Fitting a nanobody to a ferritin-like domain-containing protein

A phenylalanine sits on a helix of the target, a ferritin-like domain-containing protein, with leucines and a second phenylalanine nearby and a lysine and an arginine on the same stretch. The binder modelled against this site is a nanobody. All structures and shifts in binding described here are computed, and none is confirmed by measurement.

Target sequence: MSNKNEIIKSLQFLVTNLSQAADLHAMQSRIFASQGFSKLAEKYKEHAAEEREFVVKFMDRILDLGGELKLESKEGDKVYKDAVEFIKADFEVSKNGLCEVATFVENAKADYIRMIC

Starting nanobody: QVQLQESGGGSVQAGGSLKLSCAASGRTFSKYFMGWFRQAPGQDREFVATIFGFRNLVYADSVKGRFTISRDNAKNTGYLQMNSLKPEDTAVYYCAAARDYLDILTGDAEYWGQGTQVTVSS

The predicted pose of the binder on its target:
Amino acid sequence: MSNKNEIIKSLQFLVTNLSQAADLHAMQSRIFASQGFSKLAEKYKEHAAEEREFVVKFMDRILDLGGELKLESKEGDKVYKDAVEFIKADFEVSKNGLCEVATFVENAKADYIRMIC
Amino acid sequence: QVQLQESGGGSVQAGGSLKLSCAASGRTFSKYFMGWFRQAPGQDREFVATIFGFRNLVYADSVKGRFTISRDNAKNTGYLQMNSLKPEDTAVYYCAAARDYLDILTGDAEYWGQGTQVTVSS
Repeated sequence: MSNKNEIIKSLQFLVTNLSQAADLHAMQSRIFASQGFSKLAEKYKEHAAEEREFVVKFMDRILDLGGELKLESKEGDKVYKDAVEFIKADFEVSKNGLCEVATFVENAKADYIRMIC
Repeated sequence: QVQLQESGGGSVQAGGSLKLSCAASGRTFSKYFMGWFRQAPGQDREFVATIFGFRNLVYADSVKGRFTISRDNAKNTGYLQMNSLKPEDTAVYYCAAARDYLDILTGDAEYWGQGTQVTVSS
């Protein structure tokens, strides 16, 4: 069995990283909305919400194990203005996810979609 | 149900490297969280590494900085790159999969591979 303190440490790492990921995705969502990419904006709004749900679950598990929650600093990730550049940079977007989002964003620019799909 | 098969184990001298693979079959691997565990003779099975999403890599303190977990969902395969190996890394290494990430962290995973032996000599 894993050490309780190691589990708490791992969960706190995830709480810290996913909290920033949620904020990043919320920011990217608003940038995409301002550029007229409403479906892309909605997708990343949903990503942010899902990440916040995991943060709550992990915080609750830390407390159930008798641990303390910590508010930790983390170096901020880059915020992108260009939708395709962000999708390429976002680790959570797989090749299949990239094709779906790229098709959605780049309907008129089919050459890139053919290259990556 | 998911079937897991580890490979890539073997013998290596201290300071050496090995890369383990975990091939999944049966169901879509991408729907499962996965992790690596190890068990030395006479010891309890211990957590080694897991991955949450594509970016959050979680390691036991004893292997942090030396081991790297990754996965390729298109190939239904997980990986563990092991560098700077020490004799205390000698163990049978197991791949584990679960629908709930917390079951990976606690070692209560639904599916386990048969294991692959890693032996590190002085």

Numbering runs sequentially along each chain and follows no antibody scheme. That first phenylalanine is target Phe58, which forms a nonpolar patch with target Leu14, Leu18 and Phe54. The binder has a Phe54 of its own, in CDR2. Each mutant is built on and compared with the template, meaning the best design so far.

1. Does p.Phe52Tyr lose or gain affinity relative to the starting template? Result: it loses predicted affinity. Binder Phe52, in CDR2, rests against target Leu14, Leu18, Phe54 and Phe58. Tyrosine adds only a hydroxyl, yet the mutant has no reliable modelled placement. A polar group is probably costly to bury among these side chains.

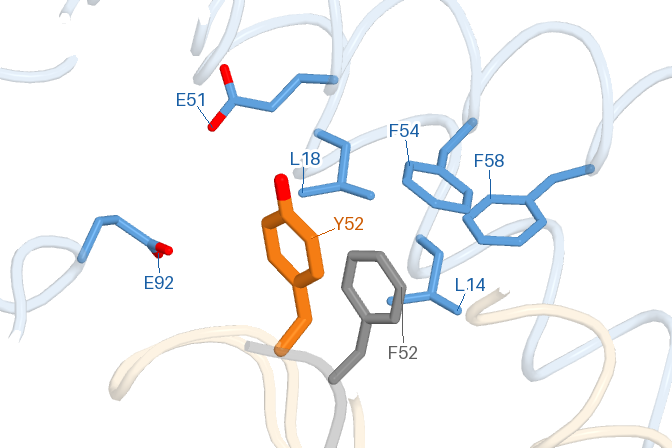
The p.Phe52Tyr change, with the old side chain gray, the new one orange, and target residues including Leu14, Leu18, Phe54 and Phe58 blue. In every panel, a dashed line is a polar contact in that particular model; the text counts only contacts that most of the models share.

2. Would p.Phe52Leu/p.Leu57Pro be a step backward? Result: yes, predicted binding worsens. Leucine offers the patch less surface than a ring, while proline may distort CDR2 where binder Leu57 grazes target Phe13. The modelled complex is uncertain, and either change could be responsible.

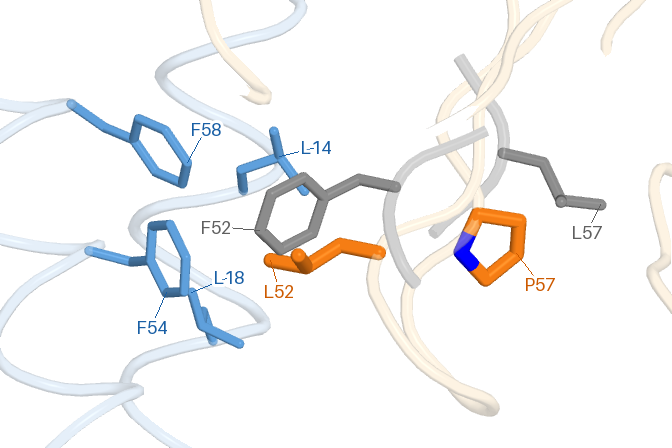
The p.Phe52Leu/p.Leu57Pro changes with target Leu14, Leu18, Phe54 and Phe58.

3. True or false: p.Phe52Ile/p.Thr106Asp boosts affinity? Result: false; computed affinity goes down. A branched chain replaces the flat ring, and an acid replaces CDR3's Thr106, which brushes target Ile7 and Arg61. Aspartate could in principle pair with that arginine, but no dependable structure emerges to show it.

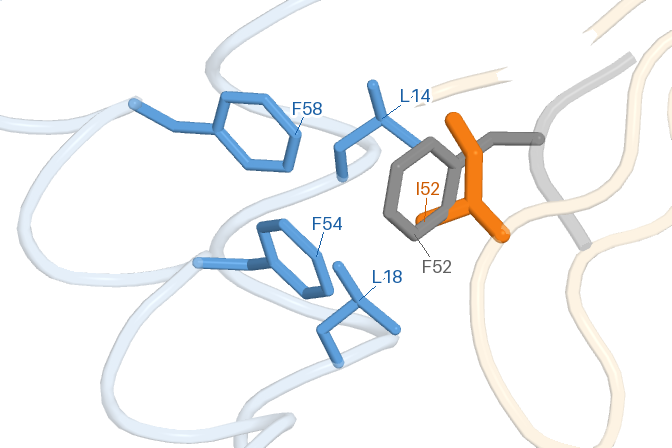
The p.Phe52Ile change with target Leu14, Leu18, Phe54 and Phe58.

4. Would you keep p.Phe54Arg/p.Asn56Ser or drop it? Result: drop it; predicted binding suffers. In the template, binder Phe54 lies against target Glu92, while binder Asn56 touches target Leu14 and hydrogen-bonds to Asn17. Serine may be too short to do the same, although the mutant's placement is too doubtful to tell.

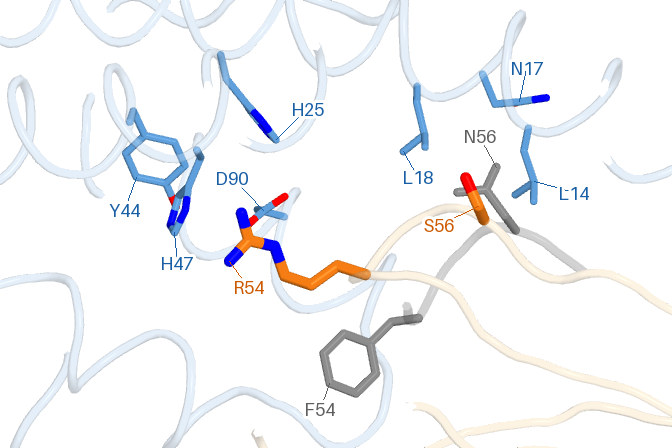
The p.Phe54Arg/p.Asn56Ser changes with target residues including Leu14, Asn17, Leu18 and Asp90.

5. If the binder carried p.Asp100Ser, would binding get stronger? Result: no, it is predicted to weaken. Binder Asp100, in CDR3, forms a salt bridge with target Lys57. Neutral serine cannot supply that charge pairing, which may be why the mutant finds no convincing position on the target.

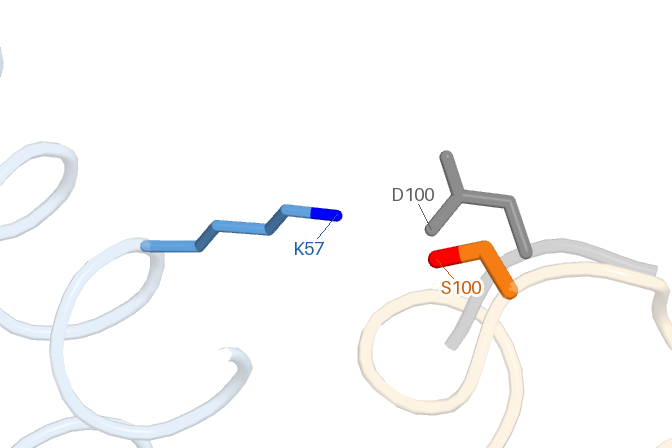
The p.Asp100Ser change with target Lys57.

6. Is affinity lost or gained with p.Phe52Trp/p.Phe54Tyr? Result: it is lost, according to the prediction. Both binder positions stay aromatic, but the complex is not modelled with confidence. Tryptophan may be too bulky for the nonpolar patch, though the hydroxyl added to the ring that meets target Glu92 could also matter.

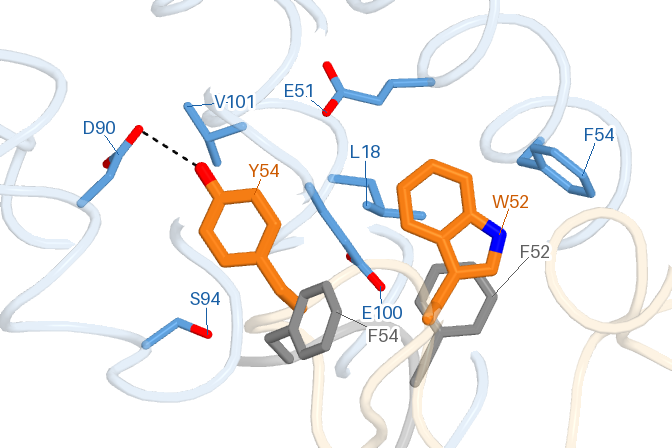
The p.Phe52Trp/p.Phe54Tyr changes with target residues including Leu18, Glu51, Phe54 and Asp90.

7. Would p.Phe54Val/p.Leu105His set the binder back? Result: yes, modelled binding worsens. Valine removes the ring beside target Glu92. Binder Leu105, in CDR3, leans on target Leu11 and makes a backbone hydrogen bond to target Ser2. The more polar histidine may suit Leu11 poorly, but the new contacts cannot be established.

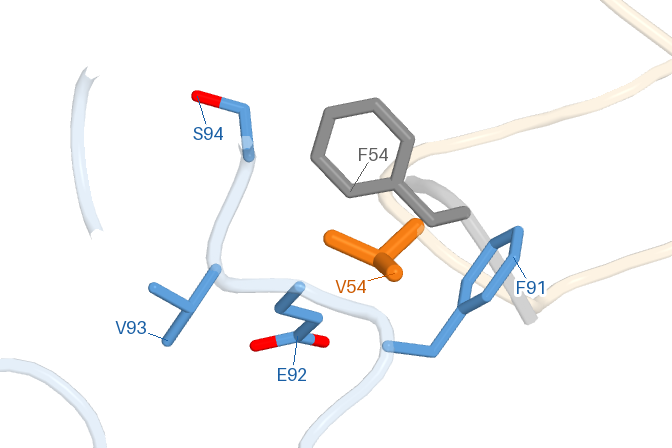
The p.Phe54Val change, laid onto the earlier design's pose, with target Phe91, Glu92, Val93 and Ser94.

8. True or false: p.Thr106Trp raises affinity? Result: false; predicted affinity falls. The binder's small threonine only skims target Ile7 and Arg61, and with tryptophan no trustworthy arrangement appears. Light contact does not necessarily mean there is room for a large ring.

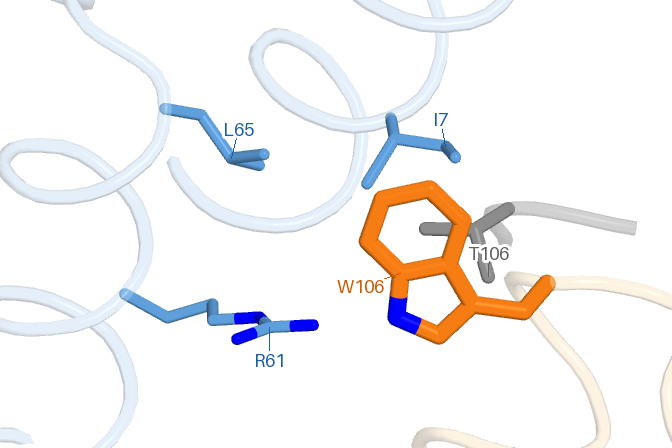
The p.Thr106Trp change with target Ile7, Arg61 and Leu65.

9. Should p.Gly53Glu/p.Leu105Ser be kept or dropped? Result: dropped; computed binding suffers. Binder Gly53 has no lasting target contact, but glutamate would restrict its backbone and put a charge beside binder Phe52. Serine gives up the nonpolar side chain that meets target Leu11. Without a reliable complex, both explanations remain open.

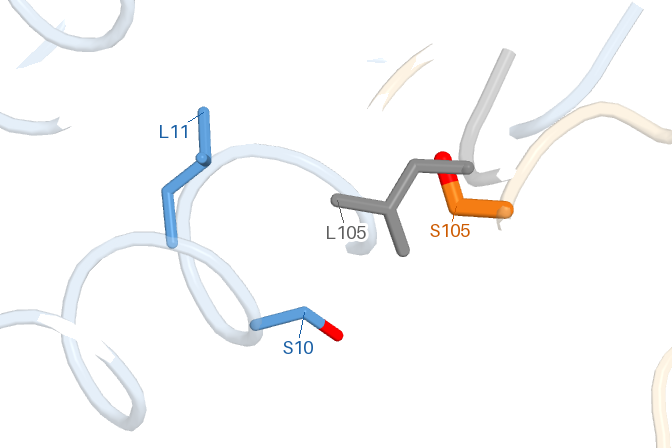
The p.Leu105Ser change with target Ser10 and Leu11.

10. With p.Tyr101Phe, would the binder hold more tightly? Result: yes, predicted binding is far stronger, and this mutant becomes the template. Either ring at this CDR3 position lies against target Leu14 and Phe58, so the gain plausibly comes from removing a hydroxyl from nonpolar surroundings. Elsewhere, binder Phe33 now meets target Phe54, and binder Val58 loses its contact with target Ser10.

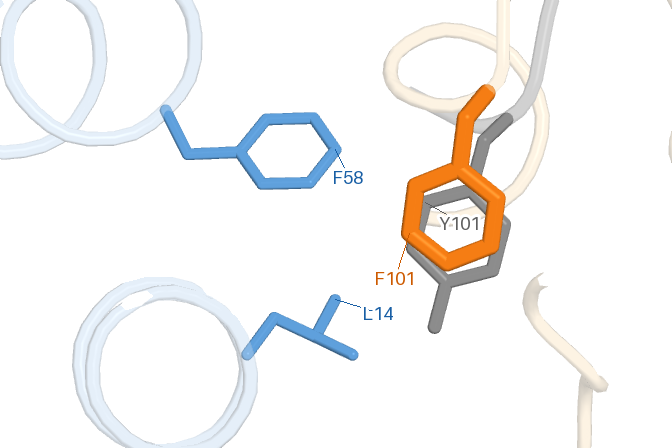
The p.Tyr101Phe change with target Leu14 and Phe58.

11. Does p.Phe33Tyr lose or gain affinity against this template? Result: it loses a great deal of predicted affinity. Binder Phe33, in CDR1, sits against target Phe54. The added hydroxyl may disturb that meeting of rings in this template, and the mutant cannot be placed with any assurance.

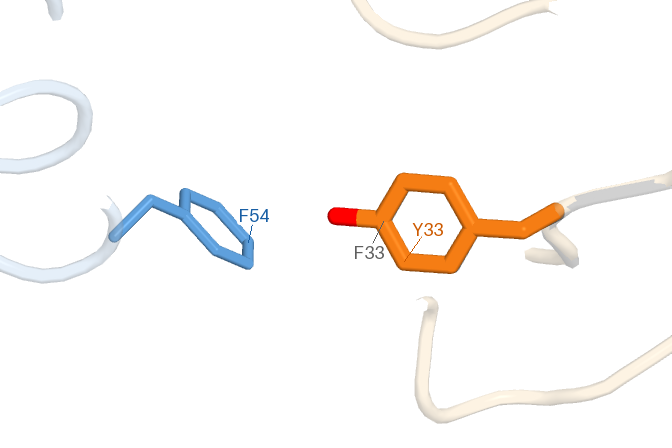
The p.Phe33Tyr change, laid onto the earlier design's pose, with target Phe54.

12. Is p.Phe52His/p.Asp100Gly a step backward? Result: yes, modelled binding is far worse. Histidine brings a smaller, polar ring to the nonpolar patch, while glycine removes the acid that pairs with target Lys57. No credible complex results, and both changes may contribute.

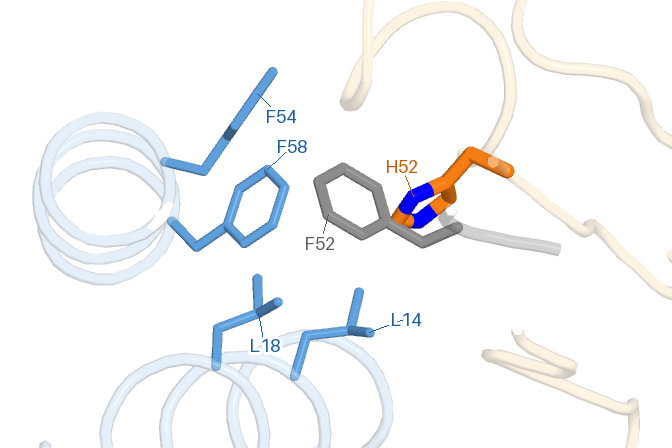
The p.Phe52His change, laid onto the earlier design's pose, with target Leu14, Leu18, Phe54 and Phe58.

13. True or false: p.Asp100Gly alone boosts affinity? Result: false; predicted affinity drops sharply. Glycine makes no steady contact, so the salt bridge to target Lys57 disappears, and binder Asn56 also loses its hydrogen bond to target Asn17. Since serine fares poorly here too, the missing negative charge is the likeliest shared cause.

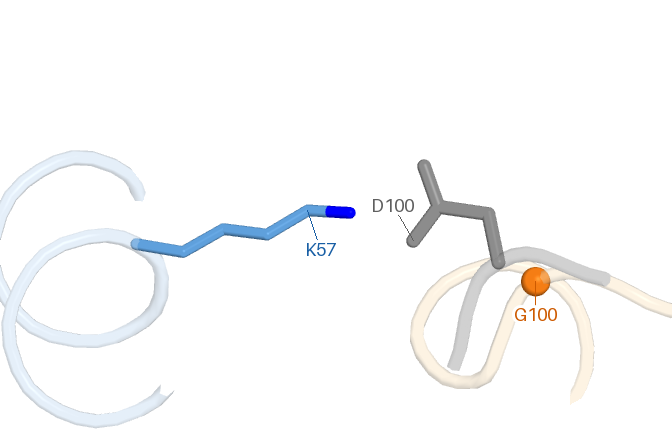
The p.Asp100Gly change with target Lys57.

14. Would you keep or drop p.Phe33Tyr/p.Thr106Glu? Result: keep it; predicted binding improves, and both changes enter the template. Binder Thr106 only grazes target Met1, Ser2, Ile7 and Arg61, whereas glutamate lies along Ile7 and forms a salt bridge with Arg61. Binder Leu105 gains contacts with target Ile7 and Ser10, while binder Tyr33 scarcely reaches target Phe54. Because p.Phe33Tyr alone is strongly unfavorable, the glutamate appears to supply the benefit.

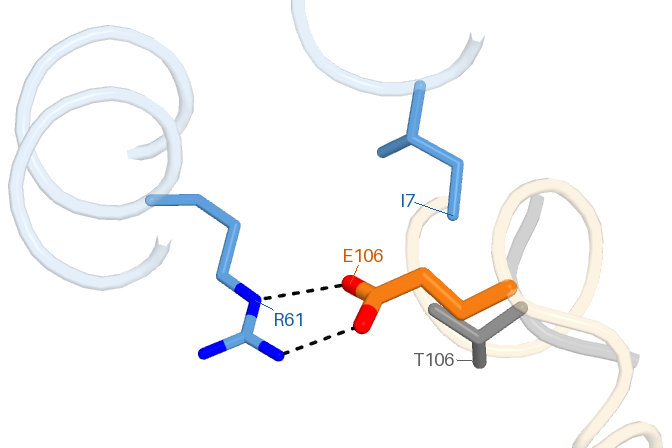
The p.Thr106Glu change with target Ile7 and Arg61.

15. If the binder carried p.Phe101Tyr/p.Glu106Tyr, would binding strengthen? Result: no, it is predicted to weaken greatly. The hydroxyl returns to the ring beside target Leu14 and Phe58, and the acid paired with target Arg61 is gone. The mutant's placement is uncertain, but the loss fits earlier outcomes at both positions.

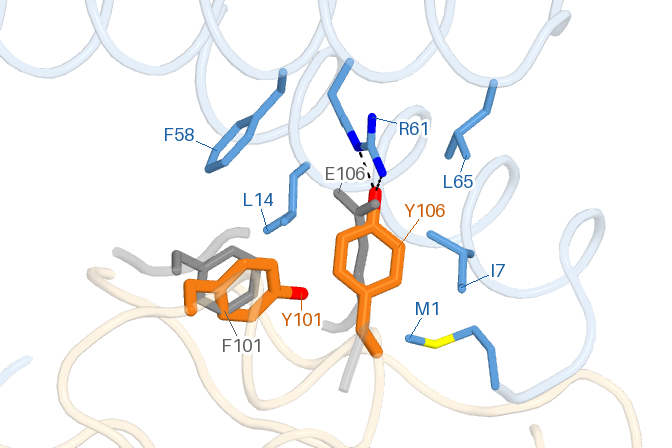
The p.Phe101Tyr/p.Glu106Tyr changes with target residues including Ile7, Leu14, Phe58 and Arg61.

16. Does p.Tyr59Ser bring a loss or a gain? Result: neither; computed affinity stays about level, and the template keeps its tyrosine. Neither side chain at this CDR2 position makes lasting contact with the target, which probably explains why removing a whole ring matters so little.

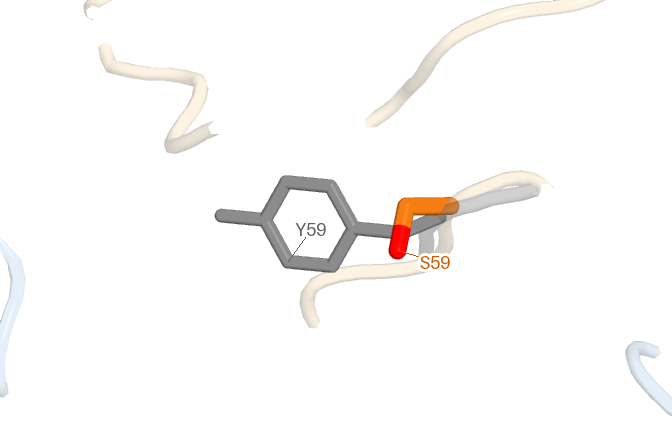
The p.Tyr59Ser change, with the old binder laid onto the new pose and no target residue close enough to draw.

17. Would p.Phe52Asn be a step backward? Result: yes, a large one in predicted binding. The small polar amide loses touch with target Leu14 and Leu18 and only brushes target Phe54 and Phe58. The binder shifts, bringing its Tyr33 against target Phe54 and its Asn56 against target Leu18. These contacts apparently fail to compensate, and the hydrogen bond to target Asn17 is lost, as is binder Leu105's contact with target Ile7.

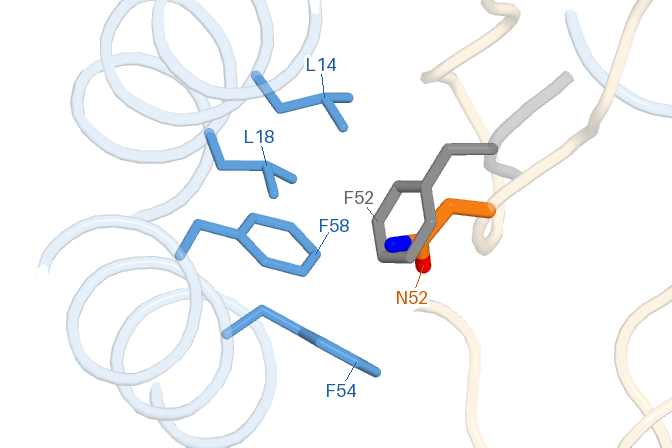
The p.Phe52Asn change with target Leu14, Leu18, Phe54 and Phe58.

18. True or false: p.Gly53Asn/p.Ile104Val boosts affinity? Result: true; predicted affinity goes up, and both changes join the template. Binder Asn53 lightly touches target Leu18, where glycine has no steady contact. At binder position 104, in CDR3, neither isoleucine nor valine consistently meets the target. These contacts do not explain the gain, and neither change can be credited alone.

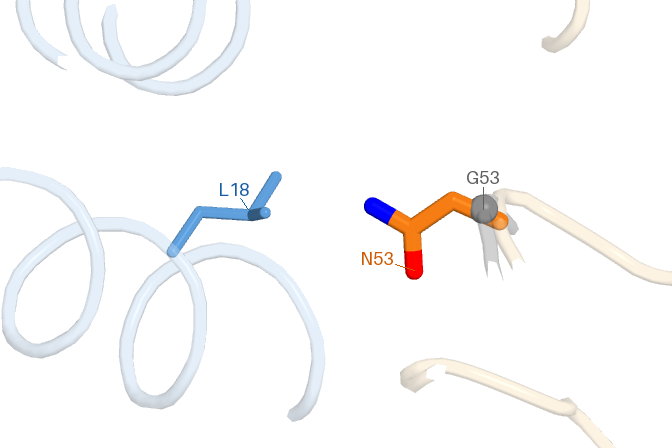
The p.Gly53Asn change with target Leu18.

19. Would binding get stronger with p.Phe52Val? Result: no, it is predicted to be far weaker. Valine keeps target Leu14 but loses Leu18, Phe54 and Phe58, suggesting that nonpolar character is not enough without size and shape. Binder Asn56 trades target Leu14 and Asn17 for Leu18, and binder Val58 leaves target Phe13. Binder Tyr33 gains packing with target Phe54, and binder Arg55 a salt bridge with target Asp77, apparently without making up the loss.

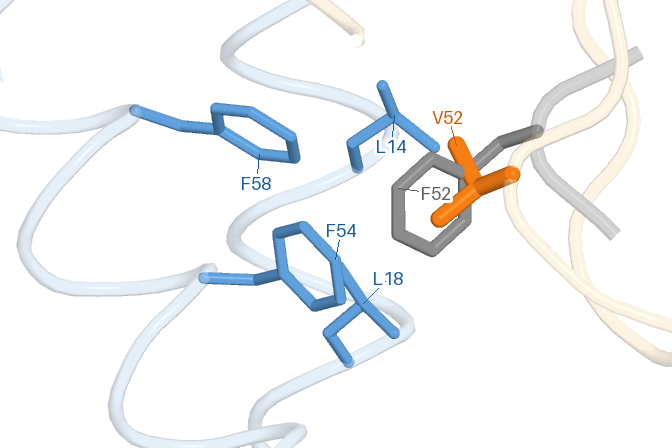
The p.Phe52Val change with target Leu14, Leu18, Phe54 and Phe58.

The best design overall is mutant 18, which carries p.Phe33Tyr/p.Gly53Asn/p.Tyr101Phe/p.Ile104Val/p.Thr106Glu. It is predicted to bind far better than the start, and its interface is modelled with confidence.

Final nanobody: QVQLQESGGGSVQAGGSLKLSCAASGRTFSKYYMGWFRQAPGQDREFVATIFNFRNLVYADSVKGRFTISRDNAKNTGYLQMNSLKPEDTAVYYCAAARDFLDVLEGDAEYWGQGTQVTVSS

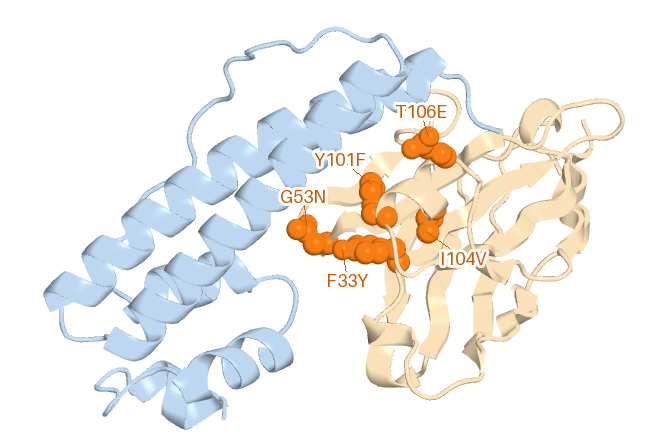
The whole final complex, with the target pale blue, the binder pale orange and side chains that differ from the start as orange spheres.

For this target, the predictions favor a nonpolar center flanked by charge pairs. Binder Phe52 covers target Leu14, Leu18, Phe54 and Phe58, and binder Phe101 joins it on Leu14 and Phe58. Acids suit the neighboring positive charges, with binder Asp100 facing target Lys57 and binder Glu106 reaching target Arg61 while lying against Ile7.

Around this center, the favored design keeps nonpolar Leu105 on target Ser10 and Leu11, the Asn56 amide bonded to target Asn17, and its own aromatic Phe54 on target Phe91 and Val93, though these positions are changed only alongside others. Further support, untested by any mutant, comes from binder Val58 on target Ser10, Phe13 and Leu14, and from salt bridges linking binder Arg55 to target Asp90 and binder Asp61 to target Lys9.

The predictions argue against a hydroxyl on the binder's ring at 52 or 101, any of the other replacements tried at 52, loss of the acid at 100, and a bulky aromatic at 106. Tyrosine at binder position 33 is tolerated here only in designs that also carry Glu106.